# Editing a nanobody against a DjlA N-terminal domain

The starting design was a 113-residue nanobody (VHH), set against a mostly helical face of a co-chaperone DjlA N-terminal domain-containing protein from the PVC group.

Target: MTHVKNLSSDQKKCHLRNLTALAMKDGKLAQSERDLLEVIAREWGFSQKEMDAVAAHPNTIEFKIPGDPDARFHMLYDFIEMMIIDGELKNVERELCEAMTERLGFPQTAIRTIINGILEGNRNLSDPDDIRAGLRRKILGH

Starting nanobody: DVQLQASGGGSVQAGGSLRLSCVASQNISRFRFMGWYRQVPGSQRERVALISKRFSIYAGSVEGRFTISRDNAKNSIYLQMNNLKPEDSAVYYCRALFGLIYWGQGTQVTVSS

Numbering is sequential along each chain rather than following an antibody scheme. All structures and outcomes here are computed predictions and may not match real binding.

The nanobody's Phe33, Leu50, Phe55 and Ile57 covered the target helix around Val39, with Tyr37, Arg47 and Arg95 meeting acidic Asp35 and Glu38. Its Arg32 paired with target Glu43 and Glu81, while Arg30, Lys53, Arg54 and Phe98 reached the target's 125–127 loop and nearby Asp129.

## L50F, F55D, R95K

Leu50 touched target Asp35 and Val39, Phe55 covered target Val39, Arg42 and Glu43, and Arg95 paired with target Asp35. The predicted effect was a probable impairment. Phe50 and Lys95 kept those partners, while Asp55 formed a salt bridge with Arg42 but left Val39 and Glu43. An acid near Glu43 may have been costly, though no edit was isolated.

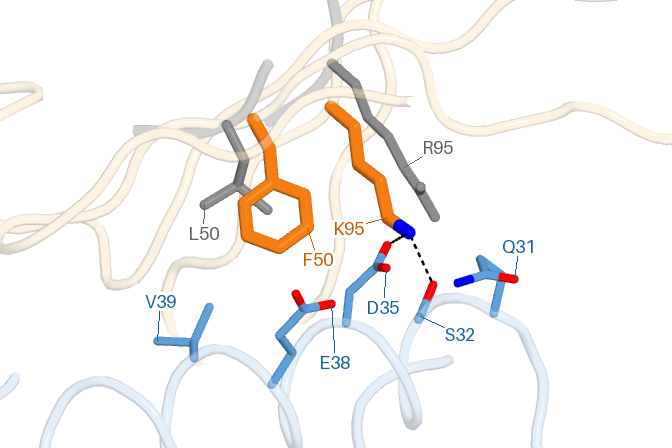
R95K and L50F near target Ser32, Asp35 and Val39, with old side chains gray, new ones orange and target residues blue. Each close-up shows one of several predicted models, with close polar atoms joined by dashes; the text goes by what most predictions agree on, which may be fewer bonds.

## R32S, F33M

Arg32 bridged target Glu43 and Glu81, and Phe33 lay against target Asp35, Leu36 and Val39. Modelled binding dropped sharply, with no reliable pose. Losing the charge, the ring or both probably removed an anchor.

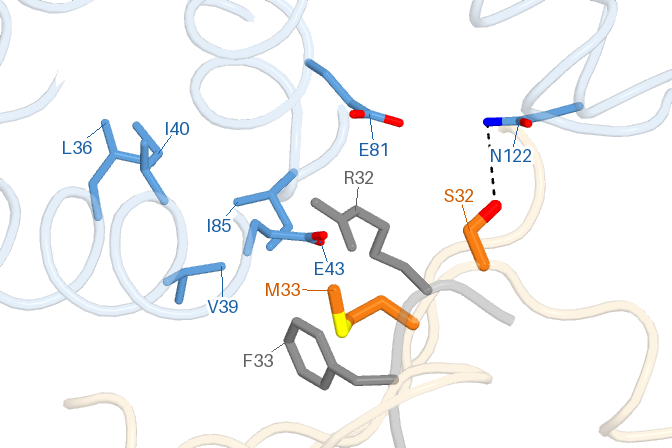
R32S and F33M near target Leu36, Val39, Glu43 and Glu81.

## F55A, F98V

Phe55 spanned target Val39, Arg42 and Glu43, and Phe98 rested on target Leu125. The model estimated that these edits boosted binding, and the mutant became the working design. Ala55 still touched Arg42, and Val98 kept Leu125. Binder Ser52 gained a hydrogen bond to Glu43 and Ile57 reached Val39, so less bulk may have let the loops settle closer.

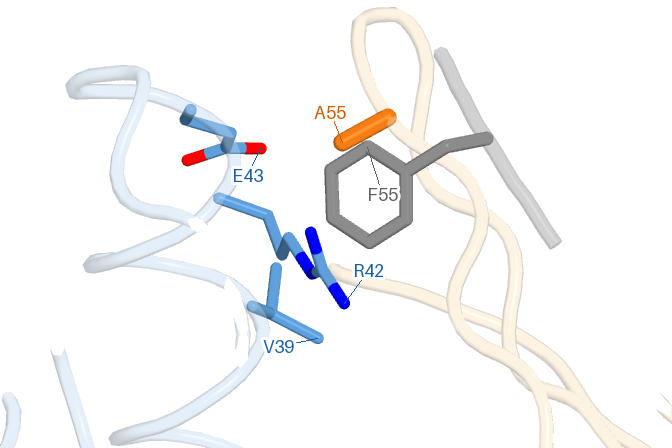
F55A beside target Val39, Arg42 and Glu43.

## I57V

Ile57 sat against target Glu38, Val39 and Arg42. Following the edit, the complex showed improved predicted binding, and Val57 was carried forward. It kept the same neighbours, while binder Arg47 lost its salt bridge to Asp35. The contacts did not explain the gain.

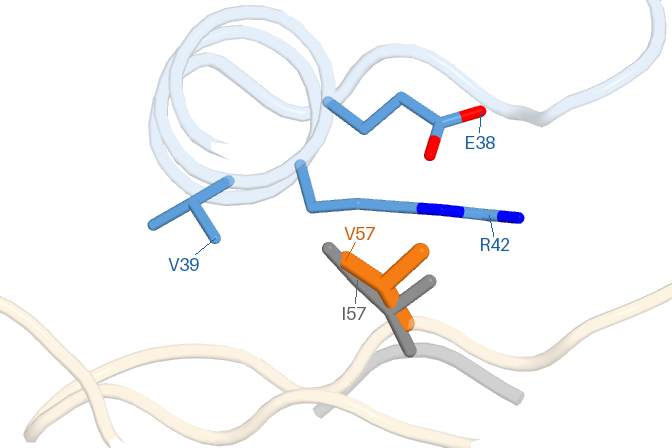
I57V against target Glu38, Val39 and Arg42.

## A55D

Ala55 touched target Arg42 and Glu43. In the model, this edit appeared to impair binding severely. Asp55 paired with Arg42, but binder Ser52 lost Glu43, Arg54 lost Asp129 and Leu50 lost Val39. Repulsion from Glu43 plausibly outweighed the new salt bridge.

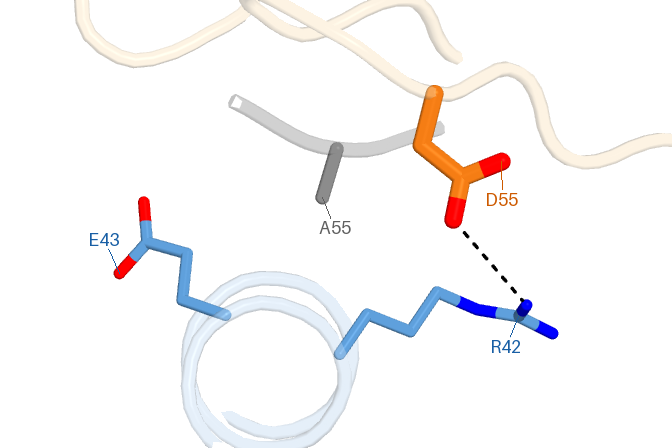
A55D beside target Arg42 and Glu43.

## S29K, R32Y, A55Y

Ser29 grazed target Asp127 and Pro128, Arg32 bridged target Glu43 and Glu81, and Ala55 met target Arg42 and Glu43. This mutant was predicted to fall far short of the working design, and it could not be placed confidently. Losing Arg32 was one suspect, and renewed bulk at 55 another.

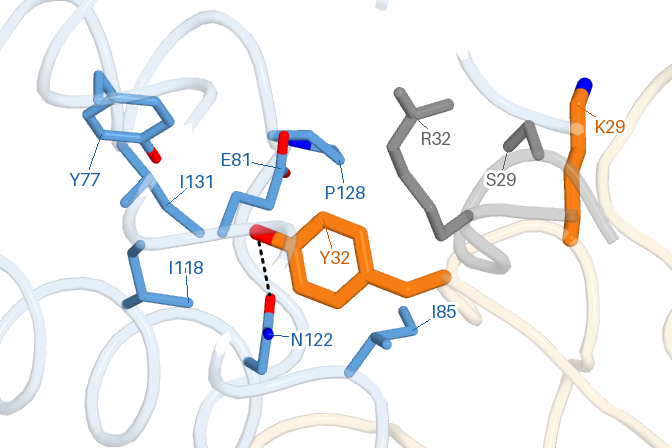
R32Y and S29K near target Glu81, Ile85 and Pro128.

## R54Q, R95K

Arg54 paired with target Glu43 and Asp129, and Arg95 bonded to target Ser32 and Asp35. The computed result was a probable impairment. Gln54 kept only a contact with target Met1, while Lys95 held Asp35 but lost Ser32. Removing a positive charge between acids seemed the likelier cause.

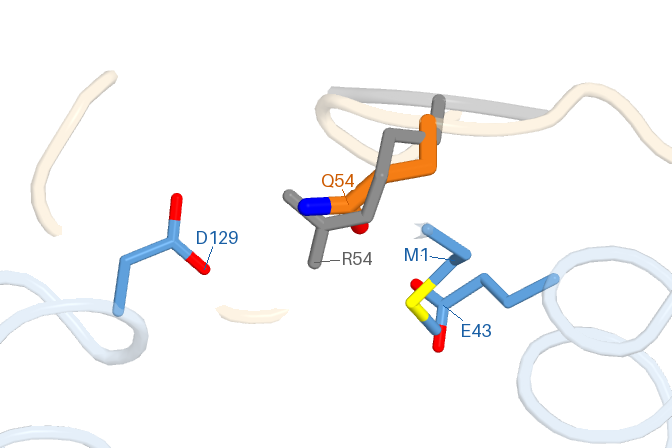
R54Q near target Met1, Glu43 and Asp129.

## F31M, R95S

Phe31 only brushed target Pro128, while Arg95 held target Ser32 and Asp35. Binding held about steady in the model, and the edits were not kept. Met31 stayed peripheral and Ser95 made no consistent contact. The Arg95 salt bridge was apparently dispensable, unless Met31 compensated.

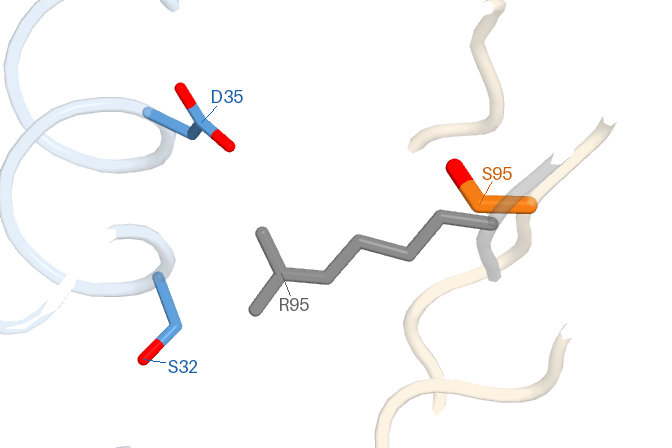
R95S near target Ser32 and Asp35.

## F31W

Phe31 sat at the rim, just reaching target Pro128. The model estimated that tryptophan greatly diminished binding, and it gave no trustworthy pose. So light a contact did not explain this, though the larger ring may have distorted CDR1 next to Arg32.

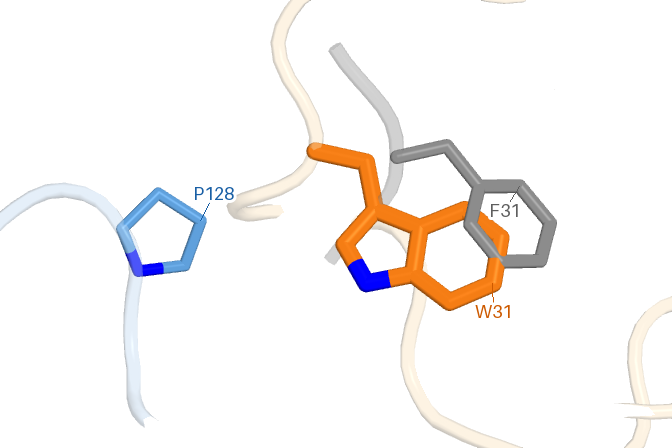
F31W near target Pro128.

## A55G, V98F

Ala55 touched target Arg42 and Glu43, and Val98 touched target Leu125. After these edits, predicted binding was badly impaired and the pose uncertain. Glycine may have loosened CDR2, or the restored ring may have fitted poorly, although the starting design had accommodated it.

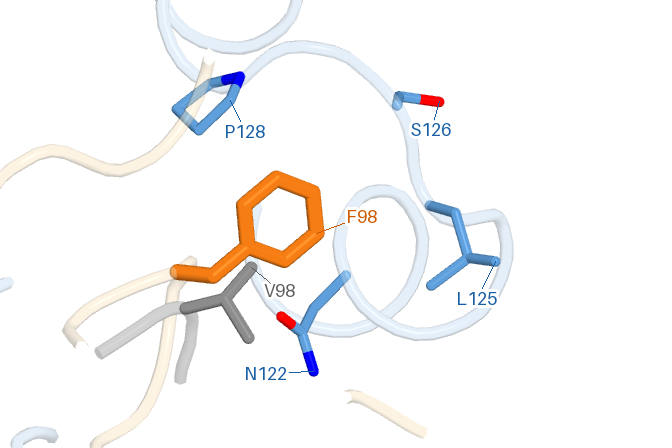
V98F near target Asn122, Leu125 and Pro128.

## R32K, S52G, K53R

Arg32 bridged target Glu43 and Glu81, Ser52 hydrogen-bonded to target Glu43, and Lys53 paired with target Asp127 and Asp129. The edits appeared to weaken modelled binding greatly. Lys32 kept Glu81 but not Glu43, Gly52 lost the hydrogen bond, and Arg53 gave up Asp127. Binder Arg54 also lost its salt bridges. Despite new backbone hydrogen bonds to Glu43, conserving charge was apparently not enough.

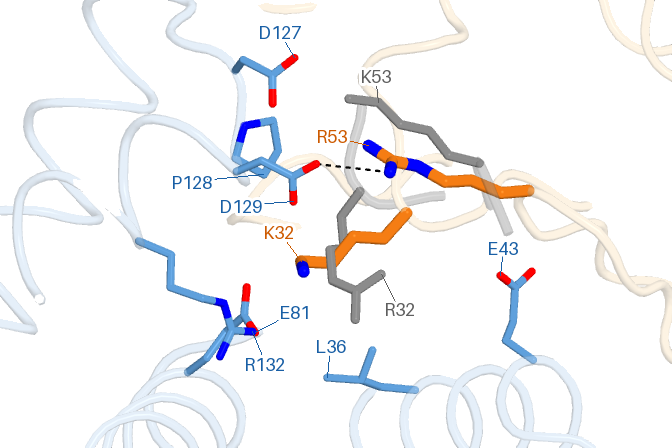
R32K and K53R near target Glu43, Glu81, Asp127 and Asp129.

## R30H, R32T

Arg30 leaned on target Leu125, and Arg32 lay against target Leu36 and Pro128 while bridging Glu43 and Glu81. The mutant heavily underperformed the working design in the prediction, with no dependable pose. This again suggested a need for Arg32, though it was never changed alone.

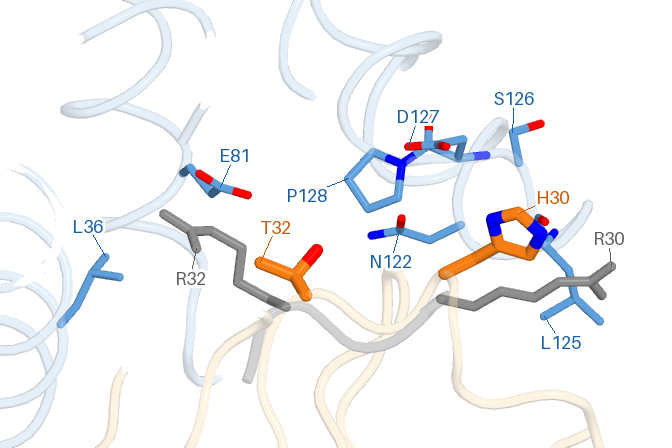
R32T and R30H near target Leu36, Glu81 and Leu125.

## S29G, S52Y, V57I

Ser29 skimmed target Asp127 and Pro128, Ser52 bonded to target Glu43, and Val57 touched target Glu38, Val39 and Arg42. The prediction was a probable large impairment, without a credible pose. Isoleucine had already fared worse than valine at 57, and tyrosine probably crowded the space beside Glu43.

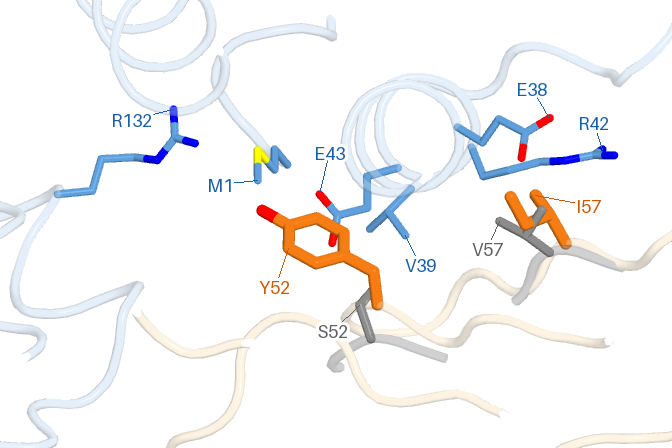
V57I and S52Y near target Glu38, Val39, Arg42 and Glu43, with the mutant laid onto the earlier design's pose.

## S29N, S56T, I101S

All three positions were marginal: Ser29 near target Asp127 and Pro128, Ser56 near target Arg42, and Ile101 near target Ser32. Modelled binding rose, and this became the working design. The new side chains stayed marginal, but binder Val98 gained contact with target Asn122. A subtle loop shift was possible, and no single edit could be credited.

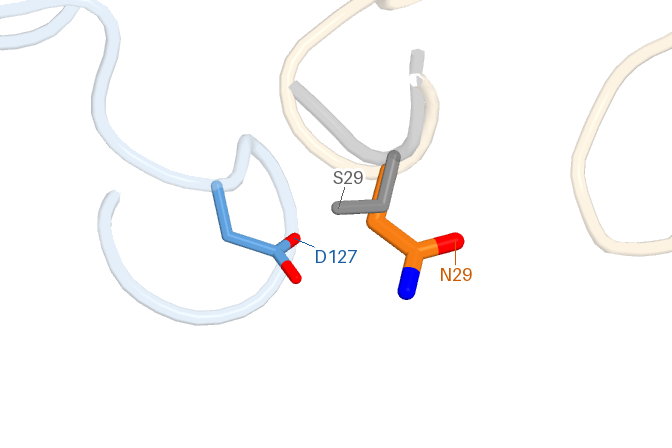
S29N near target Asp127.

## F31L

Phe31 still made only glancing contact with target Pro128. The model estimated essentially no change in binding, and phenylalanine stayed. Leu31 was equally peripheral, suggesting that this position tolerated hydrophobic side chains no larger than phenylalanine.

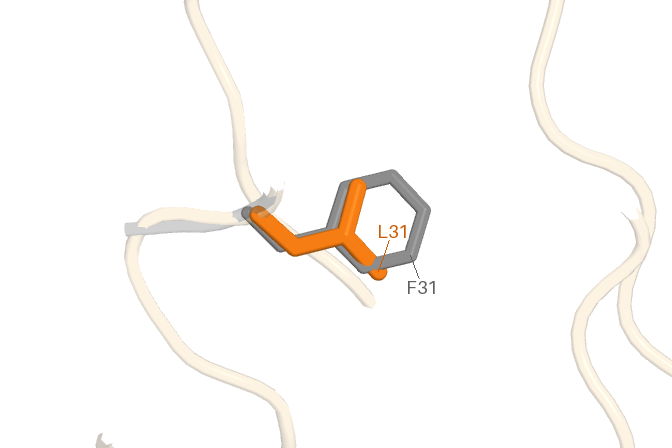
F31L, with no target residue close enough to be drawn.

## R30K, F33L, L50G

Arg30 touched target Leu125, Phe33 covered target Asp35, Leu36 and Val39, and Leu50 shared Asp35 and Val39. Following these edits, the complex showed much weaker predicted binding. Lys30 and Gly50 made no lasting contact, and Leu33 lost Leu36. Thinning the hydrophobic cover on the helix probably contributed.

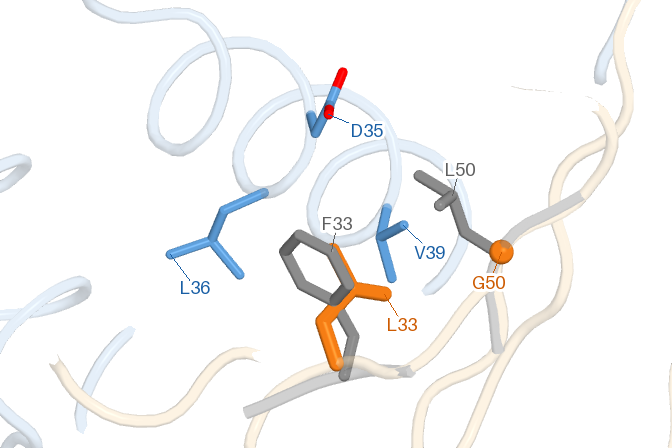
F33L and L50G near target Asp35, Leu36 and Val39, with the old binder laid onto the new pose.

## R30S, K53E, L97V

Arg30 rested on target Leu125, Lys53 paired with target Asp127 and Asp129, and Leu97 met target Ile85. The edits appeared to impair computed binding severely. All those contacts vanished, as did the salt bridge from binder Arg54 to Asp129. Glu53 was probably repelled by the aspartates, and the shorter side chains may have lacked reach.

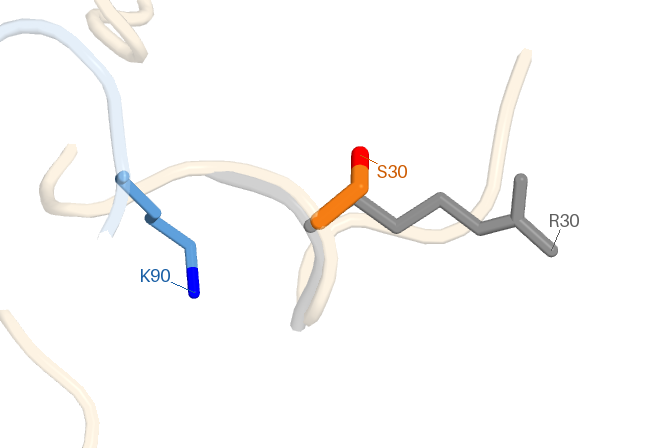
R30S near target Lys90, with the old binder laid onto the new pose.

## S52Y, G99R

Ser52 hydrogen-bonded to target Glu43, and Gly99 lay at the edge of target Ile85 and Asn122. This mutant was predicted to do far worse than the working design, and its placement was unresolved. Both edits put large side chains where small ones had been, so crowding was plausible at either.

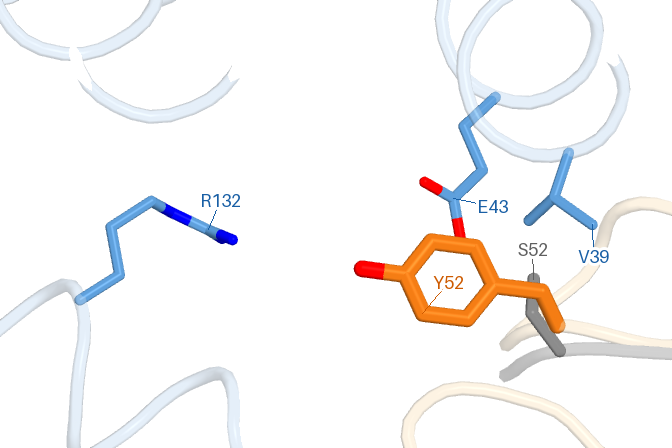
S52Y near target Val39, Glu43 and Arg132, with the mutant laid onto the earlier design's pose.

## What this target wants

The best design carried S29N, F55A, S56T, I57V, F98V and I101S. It had a confidently modelled interface and was predicted to bind far better than the start.

Final nanobody: DVQLQASGGGSVQAGGSLRLSCVASQNINRFRFMGWYRQVPGSQRERVALISKRATVYAGSVEGRFTISRDNAKNSIYLQMNNLKPEDSAVYYCRALVGLSYWGQGTQVTVSS

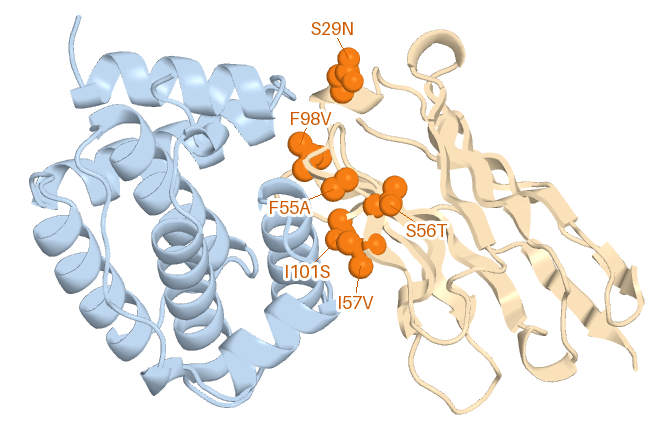
The final complex, with the target pale blue, the binder pale orange and the changed side chains as orange spheres.

The predictions favored positive side chains facing the target's acids: Arg32 for Glu43 and Glu81, Lys53 for Asp127 and Asp129, and Arg54 for Glu43 and Asp129, with a small hydrogen-bonding Ser52 beside Glu43. Arg95 looked less important.

They also favored hydrophobic cover, with Phe33 and Leu50 over the helix at target Val39, Leu97 on target Ile85, and Val98 and the long Arg30 side chain on target Leu125. Near target Arg42, compact Ala55 and Val57 did best. Much of this evidence came from combined edits, so individual roles remain inferences.

The changes to avoid, according to the model, were aspartate at 55 and tryptophan at 31, each tested alone, and probably also an acid at 53, bulk at 52 and replacing Arg32, even with lysine.